# Nanobody design against a DUF364 domain-containing protein

Target, a DUF364 domain-containing protein from Bacteroidota: MVAHKTYEILKKTLQQKLNDLYIEDVVVGMHMTAVKLNDQSYGVASTIDASEIFCPKKDRDYGEFTPTKIKGKKVTELFETTKQSNIISTLKIAVLNAISSNIIANSNYIVHNNTDPYDLLDLSQPKTVTIVGAFQSYIKKFAKTHHKLFVLELNENALNEDQKEYFVPASDFQKVLPSSDIVIITGLTIVNNTIEGLLSSVQKNTKVIVTGPSSSMIPDVLFENNVNYIGAVRVTDGKKFFEVVGQGGHGYHLFYYCAEKICIVNEKQ

Starting nanobody, numbered sequentially along the chain: DVQLQESGGGLVQAGGSLRLSCAASGSSLIFIGQGWWRQAPGKEREFVARIFSTGGITLADSVKGRFTISIDSAENTLALQMNRLKPEDTAVYYCFALALVSYWGQGTQVTVSS

Predicted starting complex, target first:
């Protein structure tokens, strides 16, 4: 699992420093969840849509991560808990992204500043493009063009009426991914652990993008799985970042006020 | 504190080979990744090769098929085997390693004469 493998890499590298990291602040917004760690790093992940999940009364006990108890919890406690919930899964990704932010900033990964992965694609010839998750910005770029477009989603209602012709049920990913030239995958698939199944269906020559608020962790595991470009978030103003997330902001508002788009590039042989 | 030291540079004729080594000293860090960059006179520093902690390897297009990166587990050293060297490979070669921050060596000169 991408998140677990990424945590294990960071655990080995940080050693005792990991034991000293804790969640200093957290905001669970309508669209995104943000954390601040005591080393002043910030991380974000997409909030899992609760409207898709019925929560029985027995599953409302999150243990040490129950509302009001999240601040002050150690990073190690978060990854060692046996409790399962959407908020715990979201917090894990936000924390990985926070820890990763300082490493990426001081790294020699190949990073393009102020760049969307789309800007790096070769679109001079018609392509078969599959988008996993209803990214409006990407759908609009490929819809009504000479490119062939598929949009994998759970529910066709995630698409506008004029986009429903591109809909493919997410369960049918094996019908479209093997023939795709370009695959664009939401970072939410890292949060819900579906990304590995998707990547196993992609050809070696396919250009694979993983992008969104949840995809800002160190790229090593994704690059090993043949991901080519990662669209990530670099927080530039942490205080404003918390305000935007807490007040219902989208990715547009993050990039307008308090964050930069970056693209991390795999230079695989 | 971690220090990186390159060795194995020198003068070689075109078509020849060199093997660069990089030793880490100081604290026992486990690196996320390690590799090589180079800088020719008057040029920007450019990527040469990287090995990730997962074992994945990335090489710059200009060196694919000619250079090999490896870690010698017995010596715990990073190596760059450079074959079929060309005059355009002439540069200072810098070892790097990534943990919480990047560490860089002081560089070793490689000169390829025609």
């Amino acid at each position: 699992m991408v998140a677990h493998k990424t945590y294990e890499i960071l655990k080995k590298t940080l050693q005792q420093k990991l034991n000293d990291l804790y969640i200093e602040d957290v905001v669970v917004g309508m669209h995104m969840t943000a954390v601040k760690l005591n080393d002043q790093s910030y991380g974000v992940a997409s909030t899992i849509d609760a409207s898709e999940i019925f929560c029985p009364k027995k599953d409302r006990d999150y243990g040490e991560f129950t509302p009001t108890k999240i601040k002050g919890k150690k990073v190690t406690e978060l990854f060692e808990t046996t409790k399962q919930s959407n908020i715990i899964s979201t917090l894990k990704i936000a924390v990985l992204n926070a820890i990763s932010s300082n490493i990426i900033a001081n790294s020699n990964y190949i990073v393009h500043n102020n760049t969307d992965p789309y800007d790096l694609l070769d679109l001079s010839q018609p392509k078969t493009v599959t988008i996993v998750g209803a990214f409006q910005s990407y759908i609009k770029k490929f819809a009504k063009t000479h490119h062939k477009l598929f949009v994998l989603e759970l529910n066709e209602n995630a698409l506008n009426e004029d986009q429903k012709e591109y809909f493919v049920p997410a369960s049918d990913f094996q019908k479209v991914l093997p023939s795709s030239d370009i695959v664009i995958i939401t970072g939410l698939t890292i949060v819900n652990n579906t990304i590995e199944g998707l990547l196993s269906s992609v050809q070696k020559n396919t250009k694979v993008i993983v992008t969104g608020p949840s995809s800002s962790m160190i790229p090593d595991v994704l690059f090993e799985n043949n991901v080519n470009y990662i669209g990530a978030v670099r927080v530039t103003d942490g205080k404003k970042f918390f305000e935007v997330v807490g007040q219902g902001g989208h990715g547009y508002h993050l990039f307008y006020y308090c964050a930069e788009k970056i693209c991390i590039v795999n230079e695989k042989q | 504190d971690v220090q990186l030291q390159e060795s194995g540079g020198g003068l070689v004729q075109a078509g020849g080979s060199l093997r660069l080594s990089c030793a880490a000293s100081g604290s026992s860090l486990i690196f996320i990744g390690q590799g090589w960059w180079r800088q020719a006179p008057g040029k920007e520093r450019e990527f040469v090769a990287r090995i990730f902690s997962t074992g994945g390897i990335t090489l710059a297009d200009s060196v694919k098929g000619r250079f090999t990166i490896s870690i010698d587990s017995a010596e715990n050293t990073l190596a760059l085997q450079m074959n079929r060297l060309k005059p355009e490979d002439t540069a200072v070669y810098y070892c790097f390693a990534l943990a919480l921050v990047s560490y860089w060596g002081q560089g070793t000169q490689v000169t390829v004469s025609s």

All structures and binding outcomes described here were computed, and none was measured.

## Trial 1: p.Ser102Asn

The predicted effect of p.Ser102Asn in CDR3 was strongly negative. Ser102 had hydrogen-bonded to the backbone of target Asn106, both through its own main chain and through its hydroxyl. The longer asparagine may have fitted poorly so near that backbone, but the variant could not be placed reliably. The starting design remained the current lead.

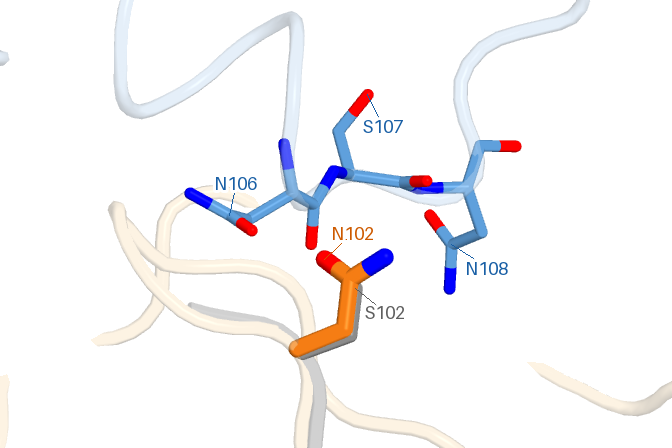
p.Ser102Asn overlaid on the earlier pose, with the old side chain in gray, the new one in orange and target Asn106, Ser107 and Asn108 in blue. The close-ups each come from a single predicted structure, whose polar contacts are dashed; some don't hold up in repeat predictions, and the text doesn't count them.

## Trial 2: p.Phe52Trp, p.Leu59Ile, p.Leu100Ile

Together, p.Phe52Trp, p.Leu59Ile and p.Leu100Ile were predicted to be highly deleterious. In CDR2, Phe52 had rested against target Asp220, while Leu59 had no consistent partner. Leu100 in CDR3 had touched target Leu14 and Lys17. No dependable pose emerged, and the larger ring could not be judged apart from the two changes in branching.

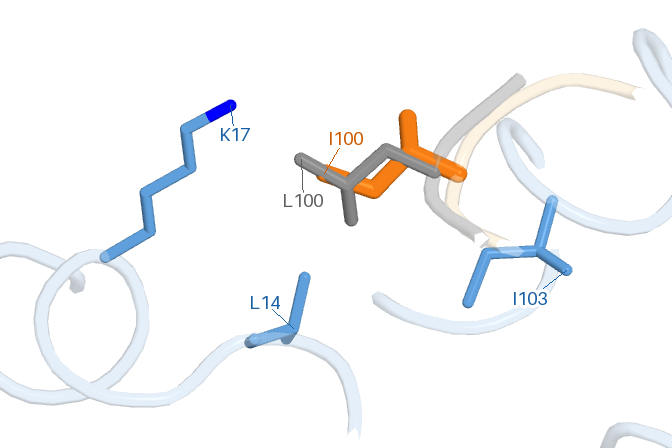
p.Leu100Ile beside target Leu14, Lys17 and Ile103.

## Trial 3: p.Thr54Val

p.Thr54Val in CDR2 had a large negative predicted effect. Thr54 had only grazed target Ile9 and Glu224, yet the variant had no trustworthy pose. Valine keeps threonine's shape without its hydroxyl, so a polar group may have mattered near the glutamate, although such faint contacts did not explain the size of the loss.

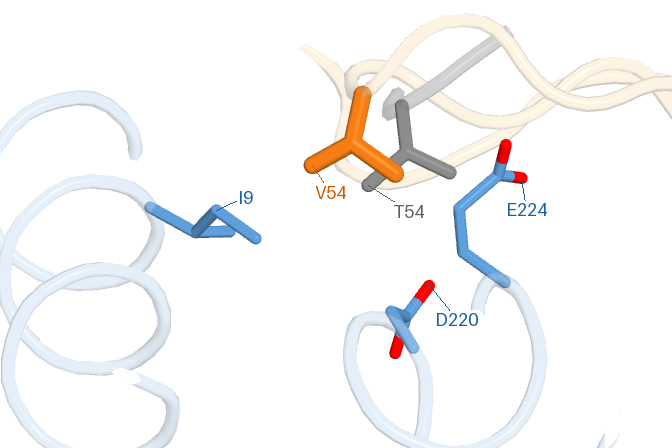
p.Thr54Val with target Ile9, Asp220 and Glu224.

## Trial 4: p.Arg50His, p.Thr54Ile, p.Ser102Ile

The combination of p.Arg50His, p.Thr54Ile and p.Ser102Ile was predicted to be severely deleterious. Arg50 in CDR2 had hydrogen-bonded to target Asn108, which the shorter histidine might not reach. The isoleucines removed the hydroxyls near target Glu224 and Asn106. The pose was uncertain, and no single cause could be identified.

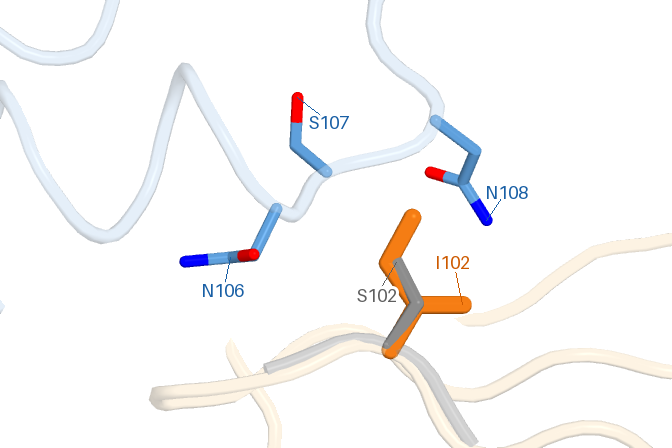
p.Ser102Ile overlaid on the earlier pose near target Asn106, Ser107 and Asn108.

## Trial 5: p.Phe96Tyr

p.Phe96Tyr in CDR3 was predicted to be strongly beneficial, and the variant became the current lead. Phe96 had lain against target Asn108, whereas tyrosine, with its added hydroxyl, hydrogen-bonded to target Glu267. Framework Trp37 also bonded to Glu267, Arg50 formed a salt bridge with target Asp220, and Ile32 reached that aspartate. These gains apparently outweighed the loss of packing by binder Ile32, Leu98 and Val101 against target Ile103, Ser107 and Asn106, respectively.

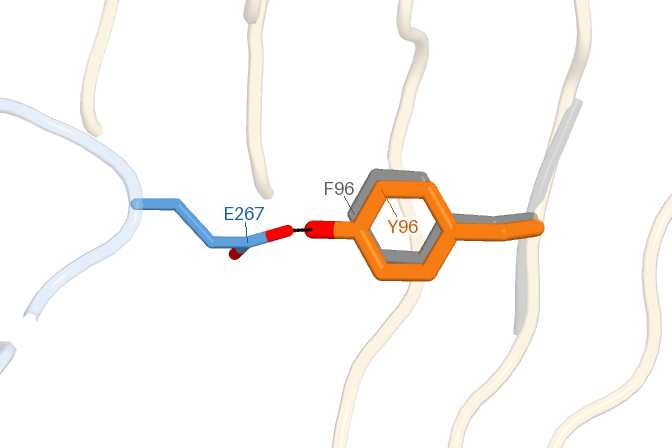
p.Phe96Tyr and target Glu267, with the old binder overlaid on the new pose.

## Trial 6: p.Gly56Ser, p.Ala99His, p.Leu100Glu

The joint predicted effect of p.Gly56Ser, p.Ala99His and p.Leu100Glu was positive, and all three passed into the current lead. Ser56 in CDR2 settled against target Glu224, which glycine had scarcely reached. In CDR3, Ala99 had made a backbone hydrogen bond to target Ser107, while His99 leaned on target Thr13 and bonded to its backbone. Leu100 had contacted target Leu14 and Ile103. Glu100 kept Leu14 and added a salt bridge to target Lys17, plausibly suiting a helix that offered both a greasy side chain and a positive charge.

Binder Trp37 lost target Glu267 and Ile32 lost Asp220, while Ile32 and Leu98 gained contact with target Ile103. No replacement could be credited individually.

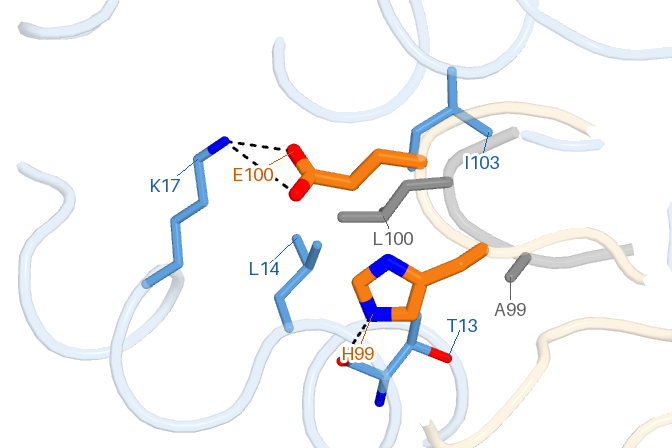
p.Leu100Glu and p.Ala99His with target Thr13, Leu14, Lys17 and Ile103.

## Trial 7: p.Phe52His, p.Tyr96Thr, p.His99Leu

For p.Phe52His, p.Tyr96Thr and p.His99Leu, the predicted effect was sharply negative. Phe52 had by then covered target Asp220, Phe223 and Glu224, and histidine offered a smaller, more polar ring. Threonine probably lacked Tyr96's reach toward target Asn108 and Glu267, and leucine could not supply His99's side-chain bond to target Thr13. With no reliable pose, these remained untested explanations.

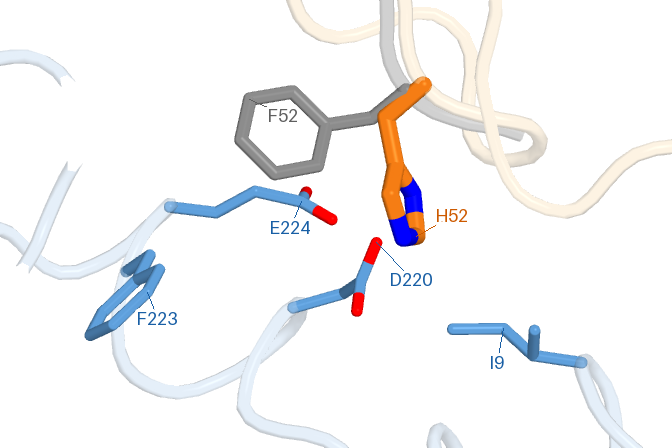
p.Phe52His overlaid on the earlier pose among target Ile9, Asp220, Phe223 and Glu224.

## Trial 8: p.Phe52Leu

On its own, p.Phe52Leu was predicted to be deleterious. Leucine still met target Asp220 and Glu224 but lost Phe223, suggesting that the binder's phenyl ring had suited this aromatic neighbor. The Arg50 salt bridge to target Asp220, the Thr54 hydrogen bond to target Glu224 and Ile32's contact with target Ile218 also disappeared. New contacts from binder Trp37, Ser53 and Thr54 apparently did not compensate.

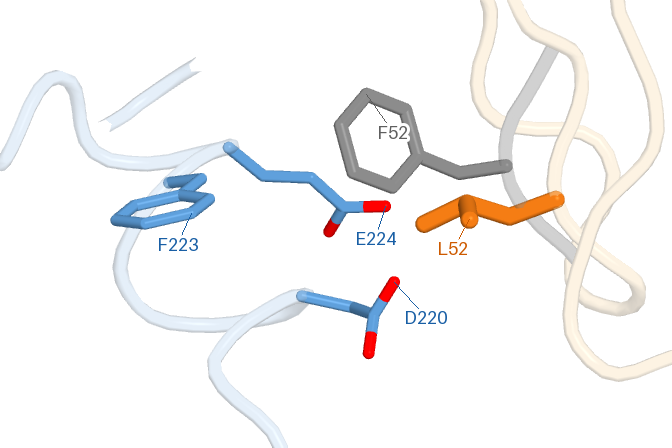
p.Phe52Leu beside target Asp220, Phe223 and Glu224.

## Trial 9: p.Phe31Tyr, p.Phe52Tyr, p.Ser53Leu

A large negative effect was predicted for p.Phe31Tyr, p.Phe52Tyr and p.Ser53Leu. Phe31 in CDR1 and Ser53 in CDR2 had merely brushed target Thr13 and Ile9, respectively, whereas Phe52 had sat against the helix carrying target Phe223. All three replacements added bulk, so crowding was possible, but the variant yielded no credible pose to show it.

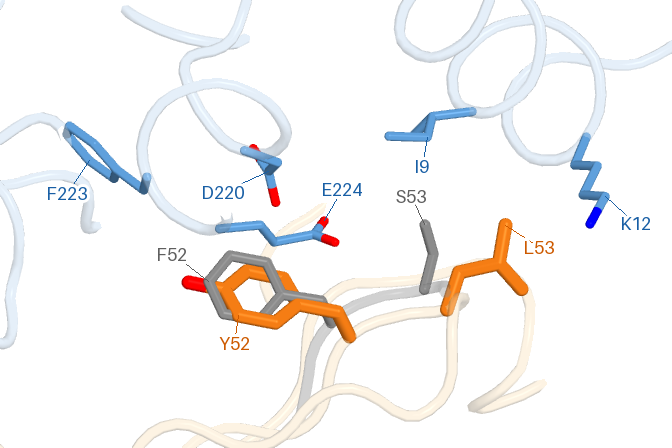
p.Phe52Tyr and p.Ser53Leu overlaid on the earlier pose with target Ile9, Lys12, Asp220, Phe223 and Glu224.

## Trial 10: p.Ile32Lys, p.Ser56Asn, p.Tyr96His

p.Ile32Lys, p.Ser56Asn and p.Tyr96His were jointly predicted to be very deleterious. Ile32 in CDR1 had nestled among target Ile9, Thr13, Ile103 and Ile218, a largely hydrophobic patch likely to disfavor a charge. The other replacements altered the residues facing target Glu224 and Glu267. The binding geometry was unresolved, and lysine's share of the loss was unknown.

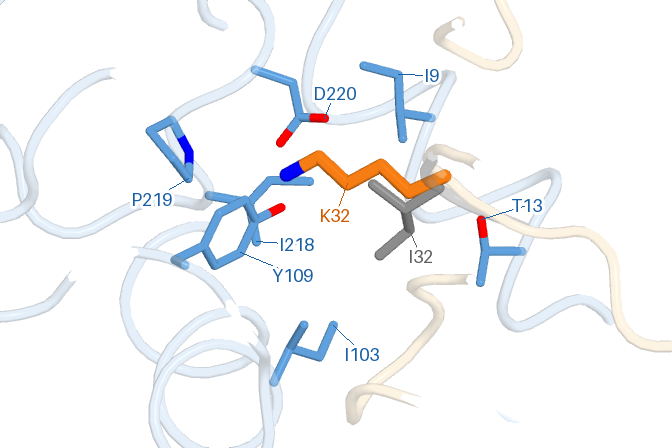
p.Ile32Lys overlaid on the earlier pose, with target residues including Ile9, Thr13, Ile103 and Ile218.

## Trial 11: p.Ile30Asn, p.Ser56Asn

Pairing p.Ile30Asn with p.Ser56Asn had a strongly negative predicted effect. Ile30 in CDR1 had lain against target Lys12, and Ser56 against target Glu224, but neither asparagine held a lasting contact. The pose shifted, separating binder Ile32 and Leu98 from target Ile103, and Tyr96 from target Asn108. The two peripheral contacts may have helped to steady the central ones.

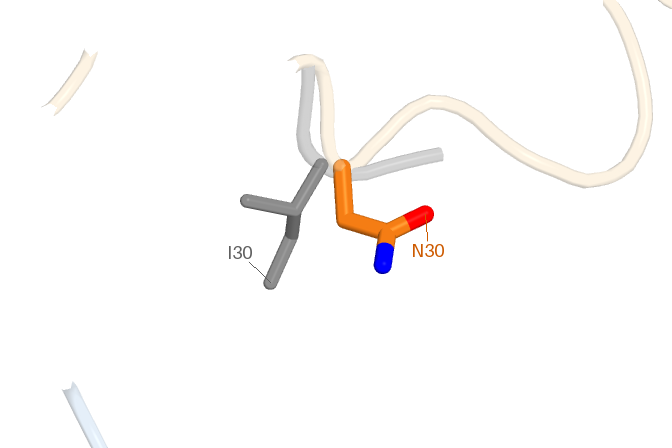
p.Ile30Asn, with the old binder overlaid on the new pose and no target residue near enough to be drawn.

## Trial 12: p.Leu98Ala, p.Glu100Gln, p.Val101Ser

The CDR3 replacements p.Leu98Ala, p.Glu100Gln and p.Val101Ser were predicted to be highly deleterious as a set. Leu98 had fitted against target Ile103, Ser107 and Tyr109, Glu100 had paired with target Lys17, and Val101 had touched target Asn106. Removing nonpolar surface and a complementary charge together probably weakened the loop's predicted hold, though no convincing pose was obtained.

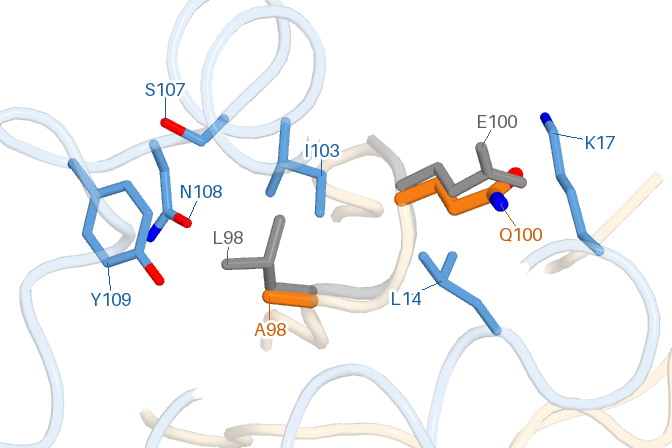
p.Glu100Gln and p.Leu98Ala overlaid on the earlier pose near target Leu14, Lys17, Ile103, Ser107 and Tyr109.

## Trial 13: p.Phe31Ser, p.Ser102Tyr

With p.Phe31Ser and p.Ser102Tyr, the predicted effect was steeply negative. The nanobody adopted a different pose, in which Ser31 lacked Phe31's faint contact with target Thr13. Ser102 had lain along target Asn106, Ser107 and Asn108, hydrogen-bonding to both asparagines. Tyr102 instead paired its backbone with target Thr13 and touched Leu14 and Lys17, perhaps because the ring was too large for the original site.

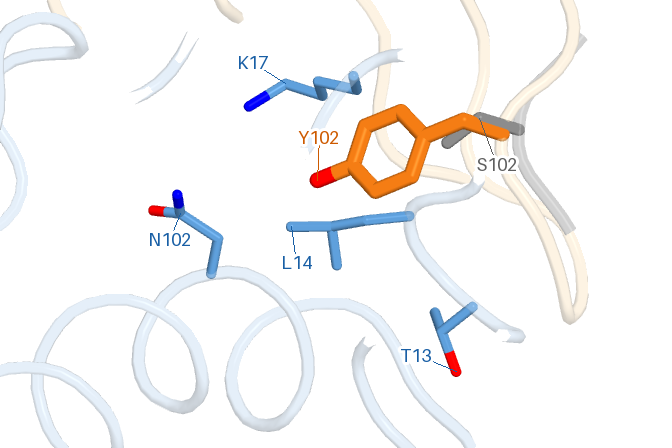
p.Ser102Tyr with target Thr13, Leu14, Lys17 and Asn102, the old binder overlaid on the new pose.

## Trial 14: p.Ile30Met, p.Phe52Asn

p.Ile30Met plus p.Phe52Asn was predicted to be severely deleterious. In another altered pose, Met30 left target Lys12 for Tyr256 and made a backbone hydrogen bond to target Tyr252. Asn52 only skimmed target Asn114, far in sequence from Phe52's former partners. Losing the ring may have released the original pose, but methionine's role was not isolated.

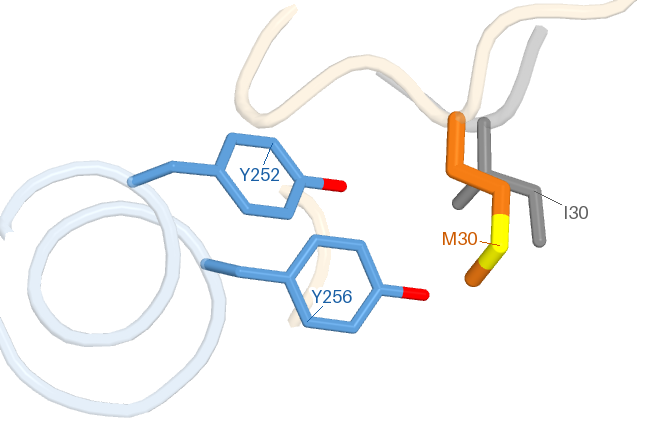
p.Ile30Met with target Tyr252 and Tyr256, the old binder overlaid on the new pose.

## Trial 15: p.Tyr96Phe, p.Ser102Val

The pair p.Tyr96Phe and p.Ser102Val was predicted to be beneficial, and both entered the current lead. Phe96 stayed against target Asn108 but gave up the hydrogen bond to Glu267. Binder Arg50 left target Asp220 for a salt bridge with Glu267, possibly making tyrosine's hydroxyl dispensable. Val102 lost serine's hydrogen bonds to target Asn108 while retaining the main-chain pairing with Asn106 and the packing against Ser107 and Asn108. A compact side chain may have mattered more here than polarity, although the replacements were not separated.

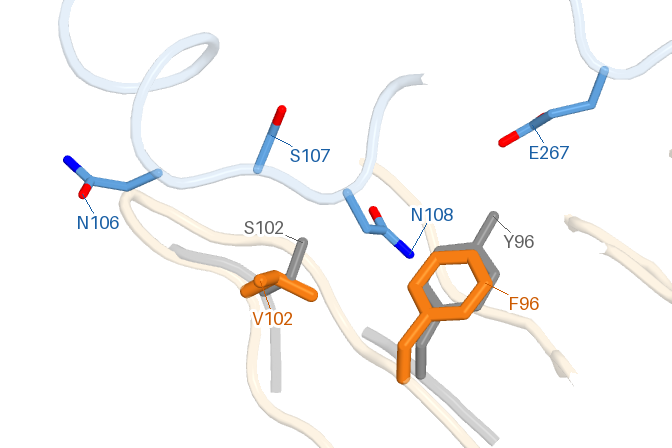
p.Ser102Val and p.Tyr96Phe with target Asn106, Ser107, Asn108 and Glu267.

## Trial 16: p.Arg50Leu, p.Ser56Gly, p.Thr58Lys

In CDR2, p.Arg50Leu, p.Ser56Gly and p.Thr58Lys had a large negative predicted effect. Leucine could not reproduce Arg50's salt bridge to target Glu267, nor glycine the hydroxyl bond that Ser56 now made to target Glu224. Lysine put a positive charge where Thr58 had touched target Lys268, risking repulsion. Any of these could have contributed, and the pose could not be established.

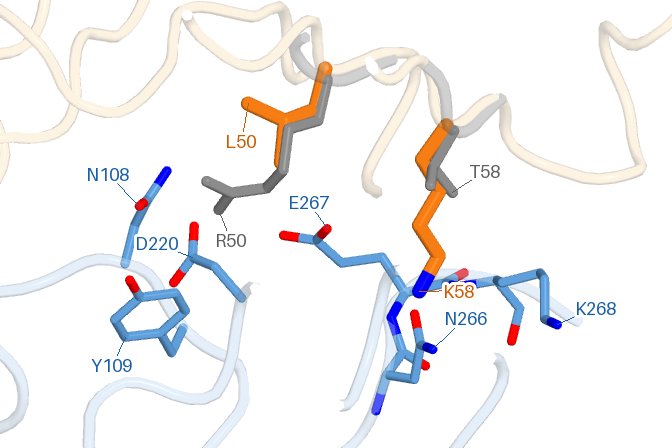
p.Arg50Leu and p.Thr58Lys overlaid on the earlier pose, with target residues including Asp220, Glu267 and Lys268.

## Final design

The best design came from trial 15 and carried p.Gly56Ser, p.Ala99His, p.Leu100Glu and p.Ser102Val, with Phe96 restored. Its interface was modelled with confidence, and its predicted binding was far better than that of the starting design.

Final sequence: DVQLQESGGGLVQAGGSLRLSCAASGSSLIFIGQGWWRQAPGKEREFVARIFSTGSITLADSVKGRFTISIDSAENTLALQMNRLKPEDTAVYYCFALHEVVYWGQGTQVTVSS

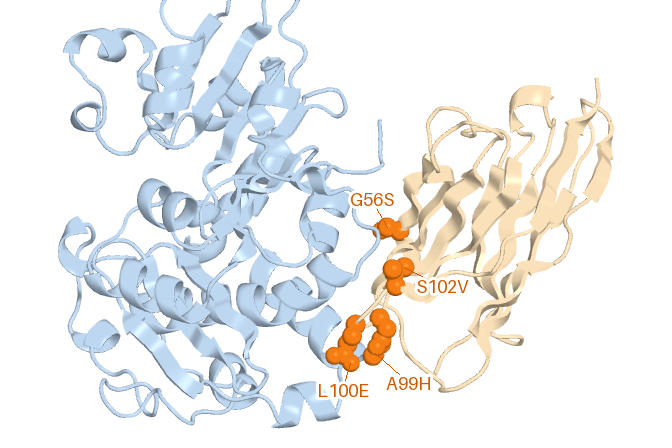
The final complex, with the target in pale blue, the binder in pale orange and side chains differing from the start as orange spheres.

## What the predictions favored

The predictions favored hydrophobic binder residues at the center: Ile32 against target Ile9, Ile103 and Ile218, Leu98 against Ile103 and Tyr109, and Phe52 against Phe223. Around them, the favored design matched polar groups, with binder Glu100 facing target Lys17, Arg50 facing Glu267, His99 bonding to the Thr13 backbone, and the Thr54 and Ser56 hydroxyls meeting Glu224. Along target Asn106 to Asn108, the preference was for a compact residue at binder position 102 that preserved main-chain pairing, and for phenylalanine or tyrosine at 96, depending on context.

The clearest replacements to avoid were p.Ser102Asn, p.Thr54Val and p.Phe52Leu, each predicted to be deleterious alone. Charge at binder position 32, large side chains at 102, a shortened residue at 98 and loss of the charges at 50 or 100 also appeared unfavorable, but were tested only in combinations.